User: The target is a nucleotidyltransferase from Methylobacterium, possibly one domain of it: METEAAAYCRLFKAALVFTHSREDVEDLWRINAETRRRYDLTEVHVADLVQSVRQHLETLRKREIRGA
The starting design is an 85-residue minibinder: SNPMVPFIRQIFKLIRESGHDKLAFDIIKNFRQFIINKYEAKGELSEKEKEEYKEELEVIDEETKEYKKEVKEKEKEEGGEDEDN

In silico complex, binder last:
């Protein structure tokens, strides 16, 4: 069985699909702040989440540039 | 149709498969609040956006209701009836 921390990370990454702007991503991150604390994410888990957020923001940035 | 509805159903599939029901309800709560915030931040919604907003919340609530039934049914099977006997 997957640990709670690992399950949280996977589910948060799935929710990133619903973000379409930097503001959306920031809102999702902020809304999840208490949950991240509750499940005591390891440094590895936090780094994994941050990397996924950065990759998604880069994808959104590239879409904005092409739309300009 | 609302293209976000299939994604909502997909995230609930992942939630059901997580094996961590209390975490799942935390995620559902956060996700529902995110959807509310997203539409409220837009200000005045077009008629299409109002329909999308309503539909997304309805799907989330429908999936949540079904998931709660599954969790309750699982708790009965794992021990609730045995303890009464």
């Amino acid at each position: 069985m997957e640990t709670e921390a690992a399950a949280y990370c996977r589910l948060f990454k799935a929710a990133l699909v619903f973000t379409h702007s930097r503001e959306d991503v920031e809102d999702l991150w902020r809304i999840n702040a208490e949950t991240r604390r509750r499940y005591d994410l390891t440094e590895v888990h936090v780094a994994d989440l941050v990397q996924s957020v950065r990759q998604h923001l880069e994808t959104l940035r590239k879409r904005e540039i092409r739309g300009a | 149709s609302n293209p976000m509805v299939p994604f909502i159903r997909q995230i609930f599939k992942l939630i059901r498969e997580s094996g961590h029901d209390k975490l799942a309800f935390d995620i559902i709560k956060n996700f529902r609040q995110f959807i509310i915030n997203k539409y409220e931040a837009k200000g005045e919604l077009s008629e299409k956006e109002k329909e999308e907003y309503k539909e997304e919340l309805e799907v989330i609530d429908e999936e949540t209701k079904e998931y709660k039934k599954e969790v309750k049914e699982k708790e009965k099977e794992e021990g609730g009836e045995d303890e009464d006997n």
Where does the binder sit?

Model: Its first two helices lie against helices of the target. Binder M4, F7, I8, F31 and F34 gather around target F18, while I11 covers A14 and A15 and I15 meets L11. Nearer the target's start, binder L23 sits among E4, A7, Y8 and Y39, and the H20 side chain hydrogen-bonds to the backbone of E2. Binder D26 forms a salt bridge with target R38 and a hydrogen bond to Y39, and N30 hydrogen-bonds to N32 and T35. Structures and outcomes alike are computed here, not measured in a laboratory.

User: The first step combines three substitutions in the binder: I15L, S18Y and D26Y. I15 rests on target L11, S18 only grazes E2, A7, R10 and L11, and D26 holds R38 and Y39. What does the trio do to the interaction with the target?

Model: It is predicted to loosen it severely, so the starting design remains the current lead. The model no longer places the complex reliably, which leaves no new contacts to read. Y26 cannot carry the negative charge that pairs with target R38, a plausible part of the loss, but the three changes can't be separated.

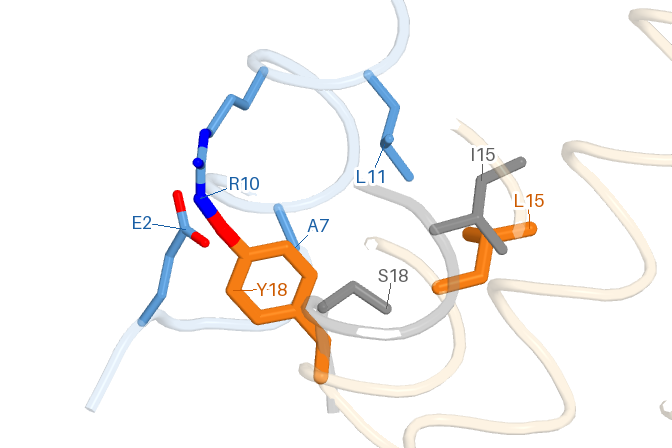
I15L and S18Y near target E2, A7, R10 and L11, with old side chains gray, new ones orange and target residues blue. Each close-up shows one of several predicted models, with close polar atoms joined by dashes; a bond that most other predictions lack is treated as absent in the text.

User: Next, S18M alone, at that same lightly touching spot on helix 1. A help, a hindrance, or neither for binding?

Model: A help, by prediction, and M18 is carried forward. The new side chain rests firmly on target A7, R10 and L11, and binder M4 also reaches V17. The likely reason is that a longer, nonpolar side chain covers surface that the small, polar serine left mostly open.

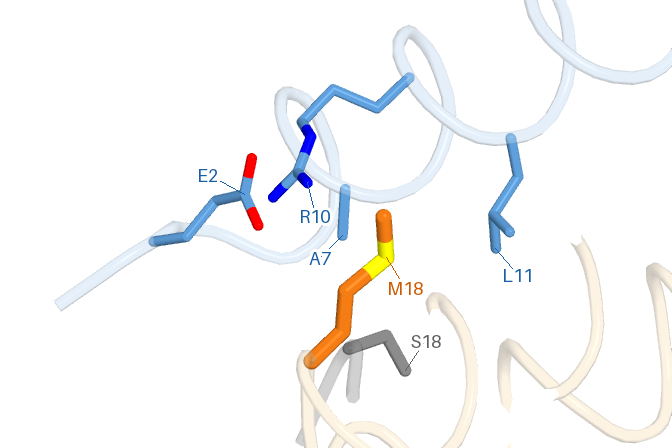
S18M beside target E2, A7, R10 and L11.

User: Now D26Q, on helix 2. D26 has the salt bridge with target R38 and the hydrogen bond to Y39. Rank the variant against the current lead: which binds more strongly?

Model: The current lead, by a wide margin in the predictions, so D26 stays. The variant's placement on the target is not trustworthy, so its contacts can't be described. Glutamine is similar in size but uncharged, so losing the salt bridge may be what hurts in this version of the binder.

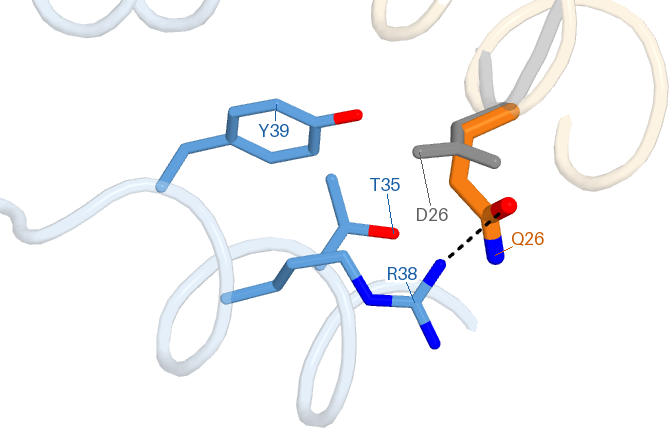
D26Q beside target T35, R38 and Y39.

User: Consider L23F, also on helix 2. L23 nestles against target E4, A7, Y8 and Y39, and its backbone hydrogen-bonds to Y39. Statement: this substitution would impair recognition of the target. True?

Model: True; recognition is predicted to suffer badly, and L23 is kept. Again the modelled complex is too uncertain to show where F23 would go. Phenylalanine is bulkier than leucine, so it may not fit among those four residues.

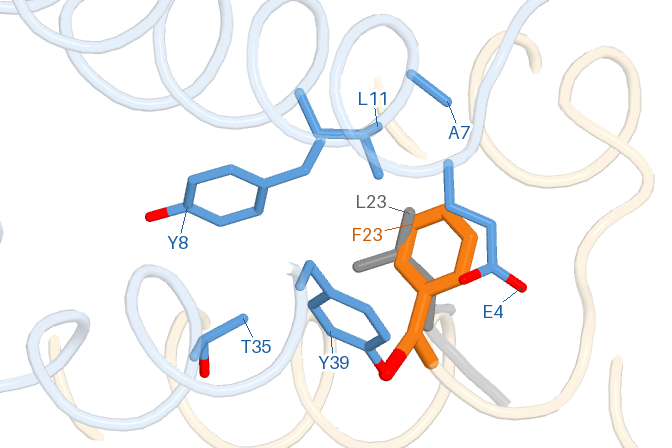
L23F beside target E4, A7, Y8, L11, T35 and Y39.

User: Back to position 18 with M18I, where the methionine covers target A7, R10 and L11. True or false: relative to the current lead, this favors binding?

Model: False; it is predicted to disfavor binding, and M18 stays. I18 touches the same three target residues, so its own contacts don't explain the drop. Elsewhere, L23 gains target L11, while binder K38 loses a hydrogen bond to the backbone of F18 and its contact with D24. Whether those shifts matter is unclear.

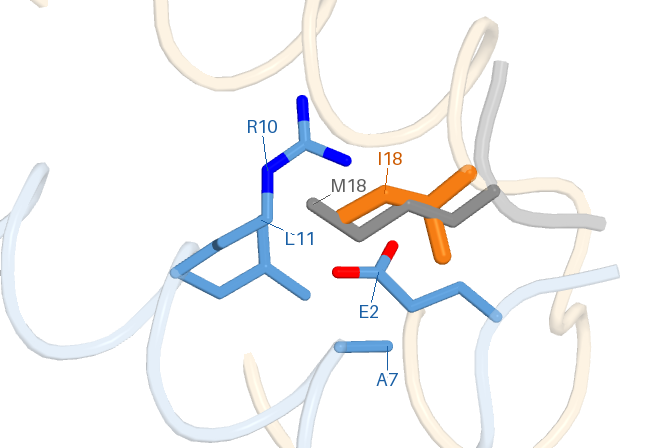
M18I beside target E2, A7, R10 and L11.

User: The following step makes three substitutions together: M4E, F7K and I27V. M4 and F7 both lie on target V17 and F18, and I27 lies on Y8 and L11. Does this variant still hold onto the target as well as before?

Model: Yes, and even better, according to the predictions; all three are carried forward. E4 of the binder merely skims target F18 and H20, K7 keeps F18 but not V17, and V27 keeps Y8 and L11. Binder L14 gains L11, while L23 loses its backbone hydrogen bond to Y39. These contacts don't account for the gain, and no one substitution can claim it.

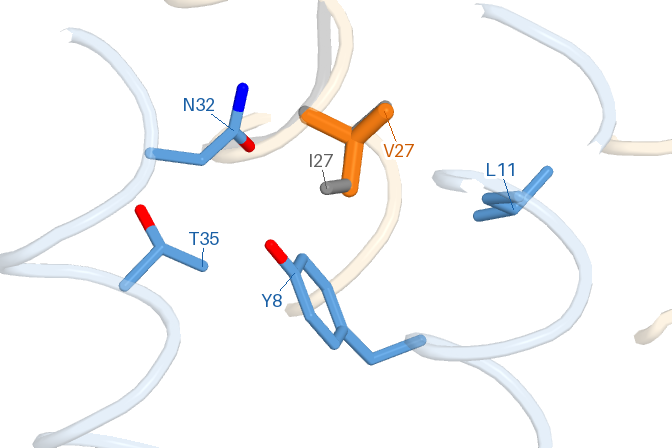
I27V beside target Y8, L11, N32 and T35.

User: Another trio: K7V, M18K and V27W. In the current lead, K7 touches target F18, M18 covers A7, R10 and L11, and V27 meets Y8 and L11. What happens to the interaction?

Model: It is expected to loosen greatly, so none of the three is kept. V7 still meets F18, and W27 adds A15 and a side-chain hydrogen bond to the backbone of L11 but leaves Y8. K18 keeps only R10, and L14 loses L11. Two positive charges close together, K18 and target R10, are a likely handicap, though the trio hides each one's share.

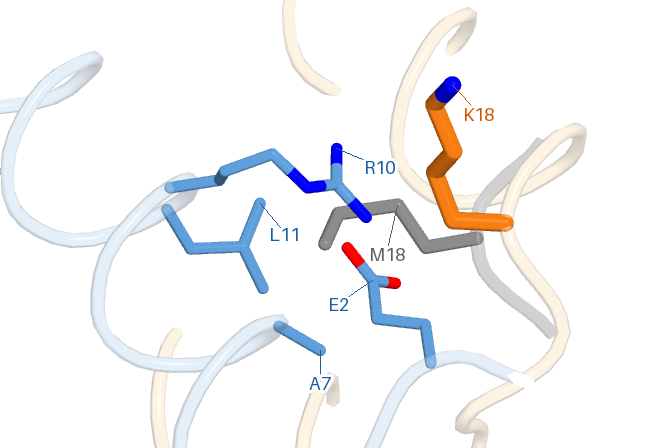
M18K beside target E2, A7, R10 and L11.

User: Take L14T, on helix 1, where L14 rests on target L11. Your verdict: help, hindrance or neither?

Model: Neither, really; predicted binding stays about the same, and the current lead keeps L14. T14 just brushes target R10 and L11. The leucine's contact therefore seems to contribute little, perhaps because it lies at the margin of the nonpolar patch.

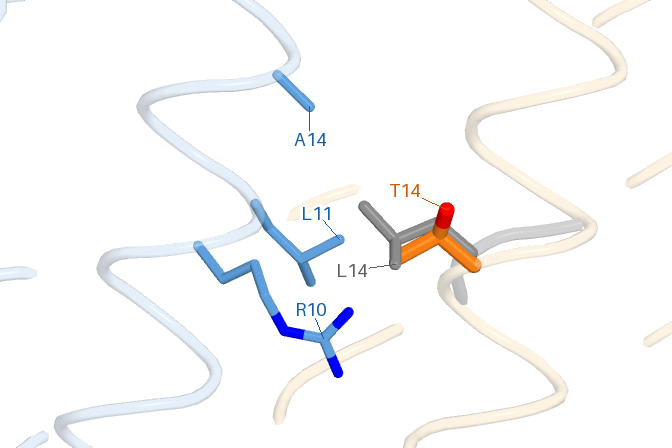
L14T beside target R10, L11 and A14.

User: Now E4M, V27F and G43K together. Binder E4 skims target F18 and H20, V27 meets Y8 and L11, and G43, in a loop, has no steady contact. Which ranks higher, this variant or the current lead?

Model: They look equivalent in the predictions, and the lead is unchanged. M4 settles on F18, F27 trades Y8 for A15 while keeping L11, and K43 still finds no steady partner. Binder N37 also picks up D27. Small effects could be cancelling within the group, so this says little about any one of them.

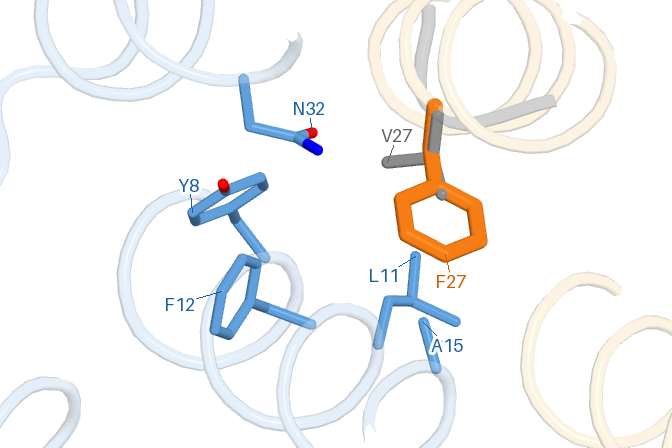
V27F beside target Y8, L11, F12, A15 and N32.

User: D26Q again, but on the current lead, where D26 still has its salt bridge with target R38 and its hydrogen bond to Y39. Statement: it would impair recognition. True?

Model: Not true this time; recognition is predicted to hold steady, though D26 remains in the lead. Q26 hydrogen-bonds to R38 and rests on T35, giving up Y39, while binder E4 gains a hydrogen bond to H20. A polar, uncharged partner for R38 seems to suffice here, so the cost of losing the charge appears to depend on the rest of the binder.

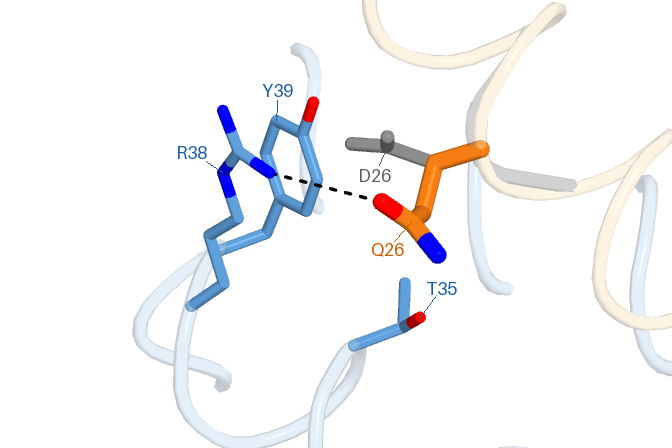
D26Q, on the later lead, beside target T35, R38 and Y39.

User: Next is K22N, at the start of helix 2, where K22 just grazes target Y39. True or false: it favors binding?

Model: False; predicted binding is essentially unaffected, and K22 stays. N22 grazes Y39 in the same way, and the backbone hydrogen bond from L23 to Y39 reappears. A side chain with so little contact probably has little to lose.

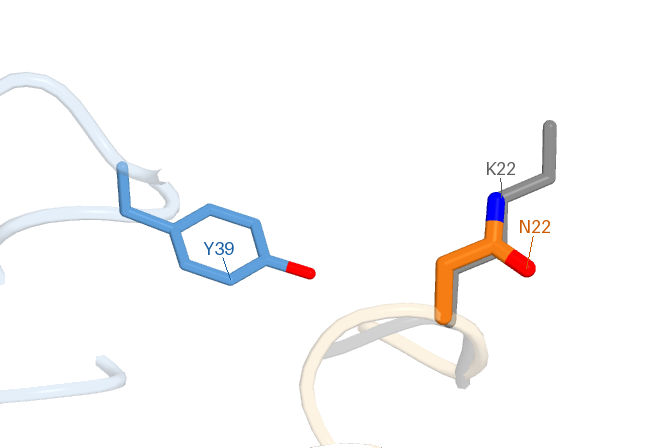
K22N beside target Y39.

User: And I15V, on helix 1, where I15 rests on target L11. Does the variant hold on as well as before?

Model: Yes, just as well, by prediction, and I15 is retained. V15 still rests on L11. Both side chains are nonpolar and differ little in size, which likely explains the tie.

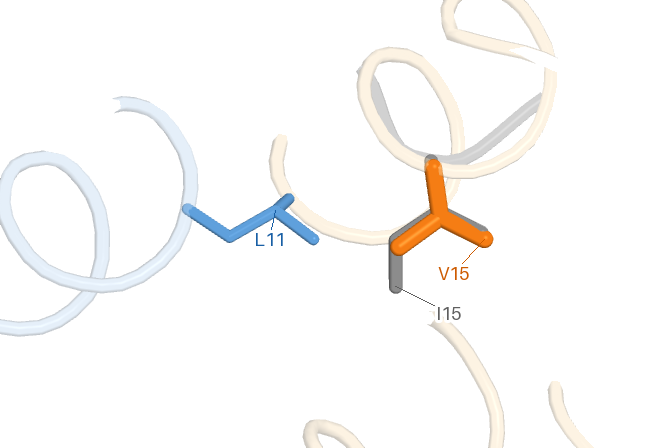
I15V beside target L11.

User: Now K38H, towards the end of helix 2, where K38 lies against target D24. What does it do to the interaction?

Model: Nothing notable; the interaction is expected to hold, and K38 stays. H38 hydrogen-bonds to D24, while binder I11 loses F18 and D26 loses its packing against Y39. The new bond may simply be offset by those losses.

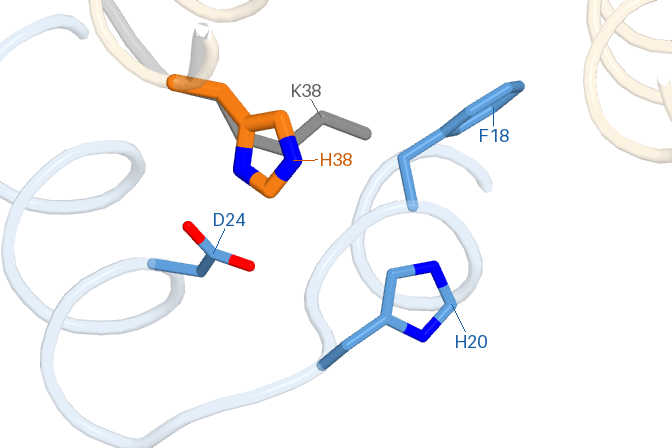
K38H beside target F18, H20 and D24.

User: Then I11F, in the middle of helix 1, where I11 covers target A14 and F18. Help, hindrance or neither?

Model: A help, in the predictions, and F11 joins the current lead. It reaches L11, A14, A15 and F18 of the target, although D26 loses its packing against Y39 and V27 loses Y8. The larger, aromatic side chain probably buries more of this nonpolar surface, enough to outweigh those losses.

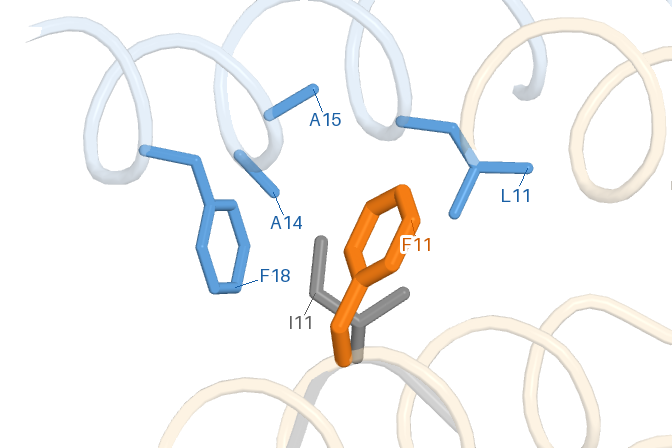
I11F beside target L11, A14, A15 and F18.

User: Position 38 once more, with K38R; the lysine still lies against target D24. Which binds more strongly, variant or current lead?

Model: Neither stands out; they are predicted to be equivalent, and K38 is kept. R38 of the binder hydrogen-bonds to H20 and to the backbone of F18, and touches D24 and H20. Why these extra contacts bring no gain isn't clear from the model.

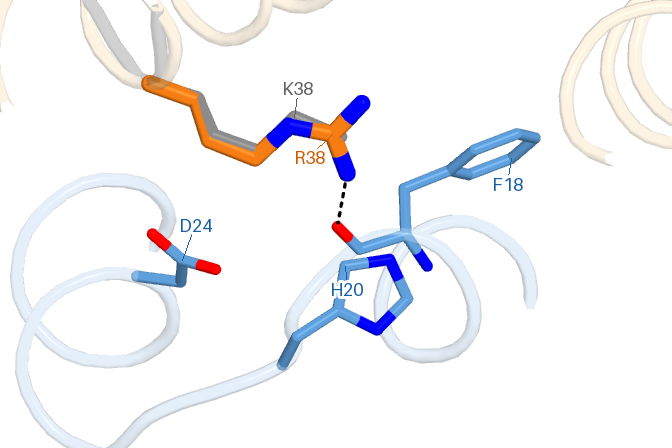
K38R beside target F18, H20 and D24.

User: And K38A, which cuts that same side chain short. Statement: it would impair recognition. True?

Model: Not true; recognition is predicted to stay steady, and the lead keeps K38. A38 scarcely meets D24. The lysine's contact there appears to add little to binding.

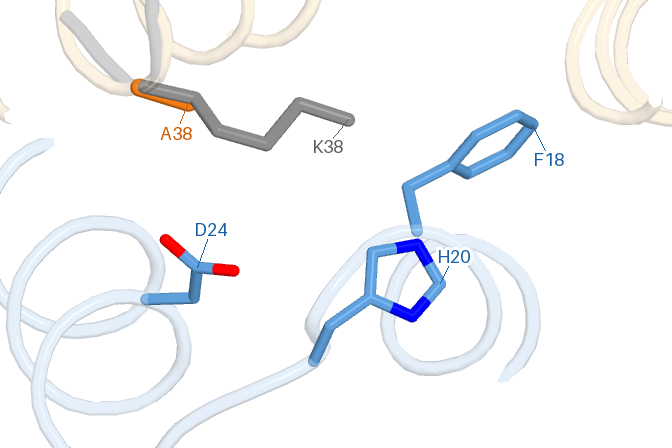
K38A beside target F18, H20 and D24.

User: Which design comes out on top overall?

Model: The one carrying S18M, M4E, F7K, I27V and I11F, predicted to bind far more strongly than the starting design: SNPEVPKIRQFFKLIREMGHDKLAFDVIKNFRQFIINKYEAKGELSEKEKEEYKEELEVIDEETKEYKKEVKEKEKEEGGEDEDN

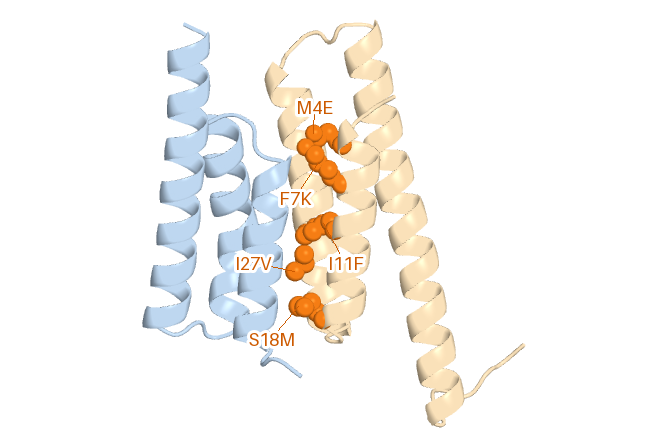
The whole final complex, with the target pale blue, the binder pale orange and the side chains that differ from the start as orange spheres.

User: So what does this target want from a binder?

Model: Above all, the predictions favor nonpolar cover for the strip formed by target L11, A14, A15 and F18. The clearest lesson is at binder position 11, where phenylalanine beats isoleucine. Position 18 favors methionine over serine or isoleucine; lysine there sits near target R10 and is best avoided, though it was tried only within a losing trio. Position 15 accepts isoleucine or valine.

Position 23 calls for leucine, with phenylalanine predicted to be costly. At position 26, aspartate is the safer choice for meeting target R38 and Y39, since glutamine is harmful in one version of the binder and tolerated in another. N30, F31 and F34 also hold the modelled interface, to target N32 and T35 and around F18, but no substitution tests them.

Positions 14, 22 and 38 look forgiving, so extra contacts there are a poor place to seek gains. E4, K7 and V27 arrived together, so their separate worth remains open. More contacts don't guarantee stronger predicted binding; what pays here is nonpolar bulk where the target's surface is nonpolar and has room for it.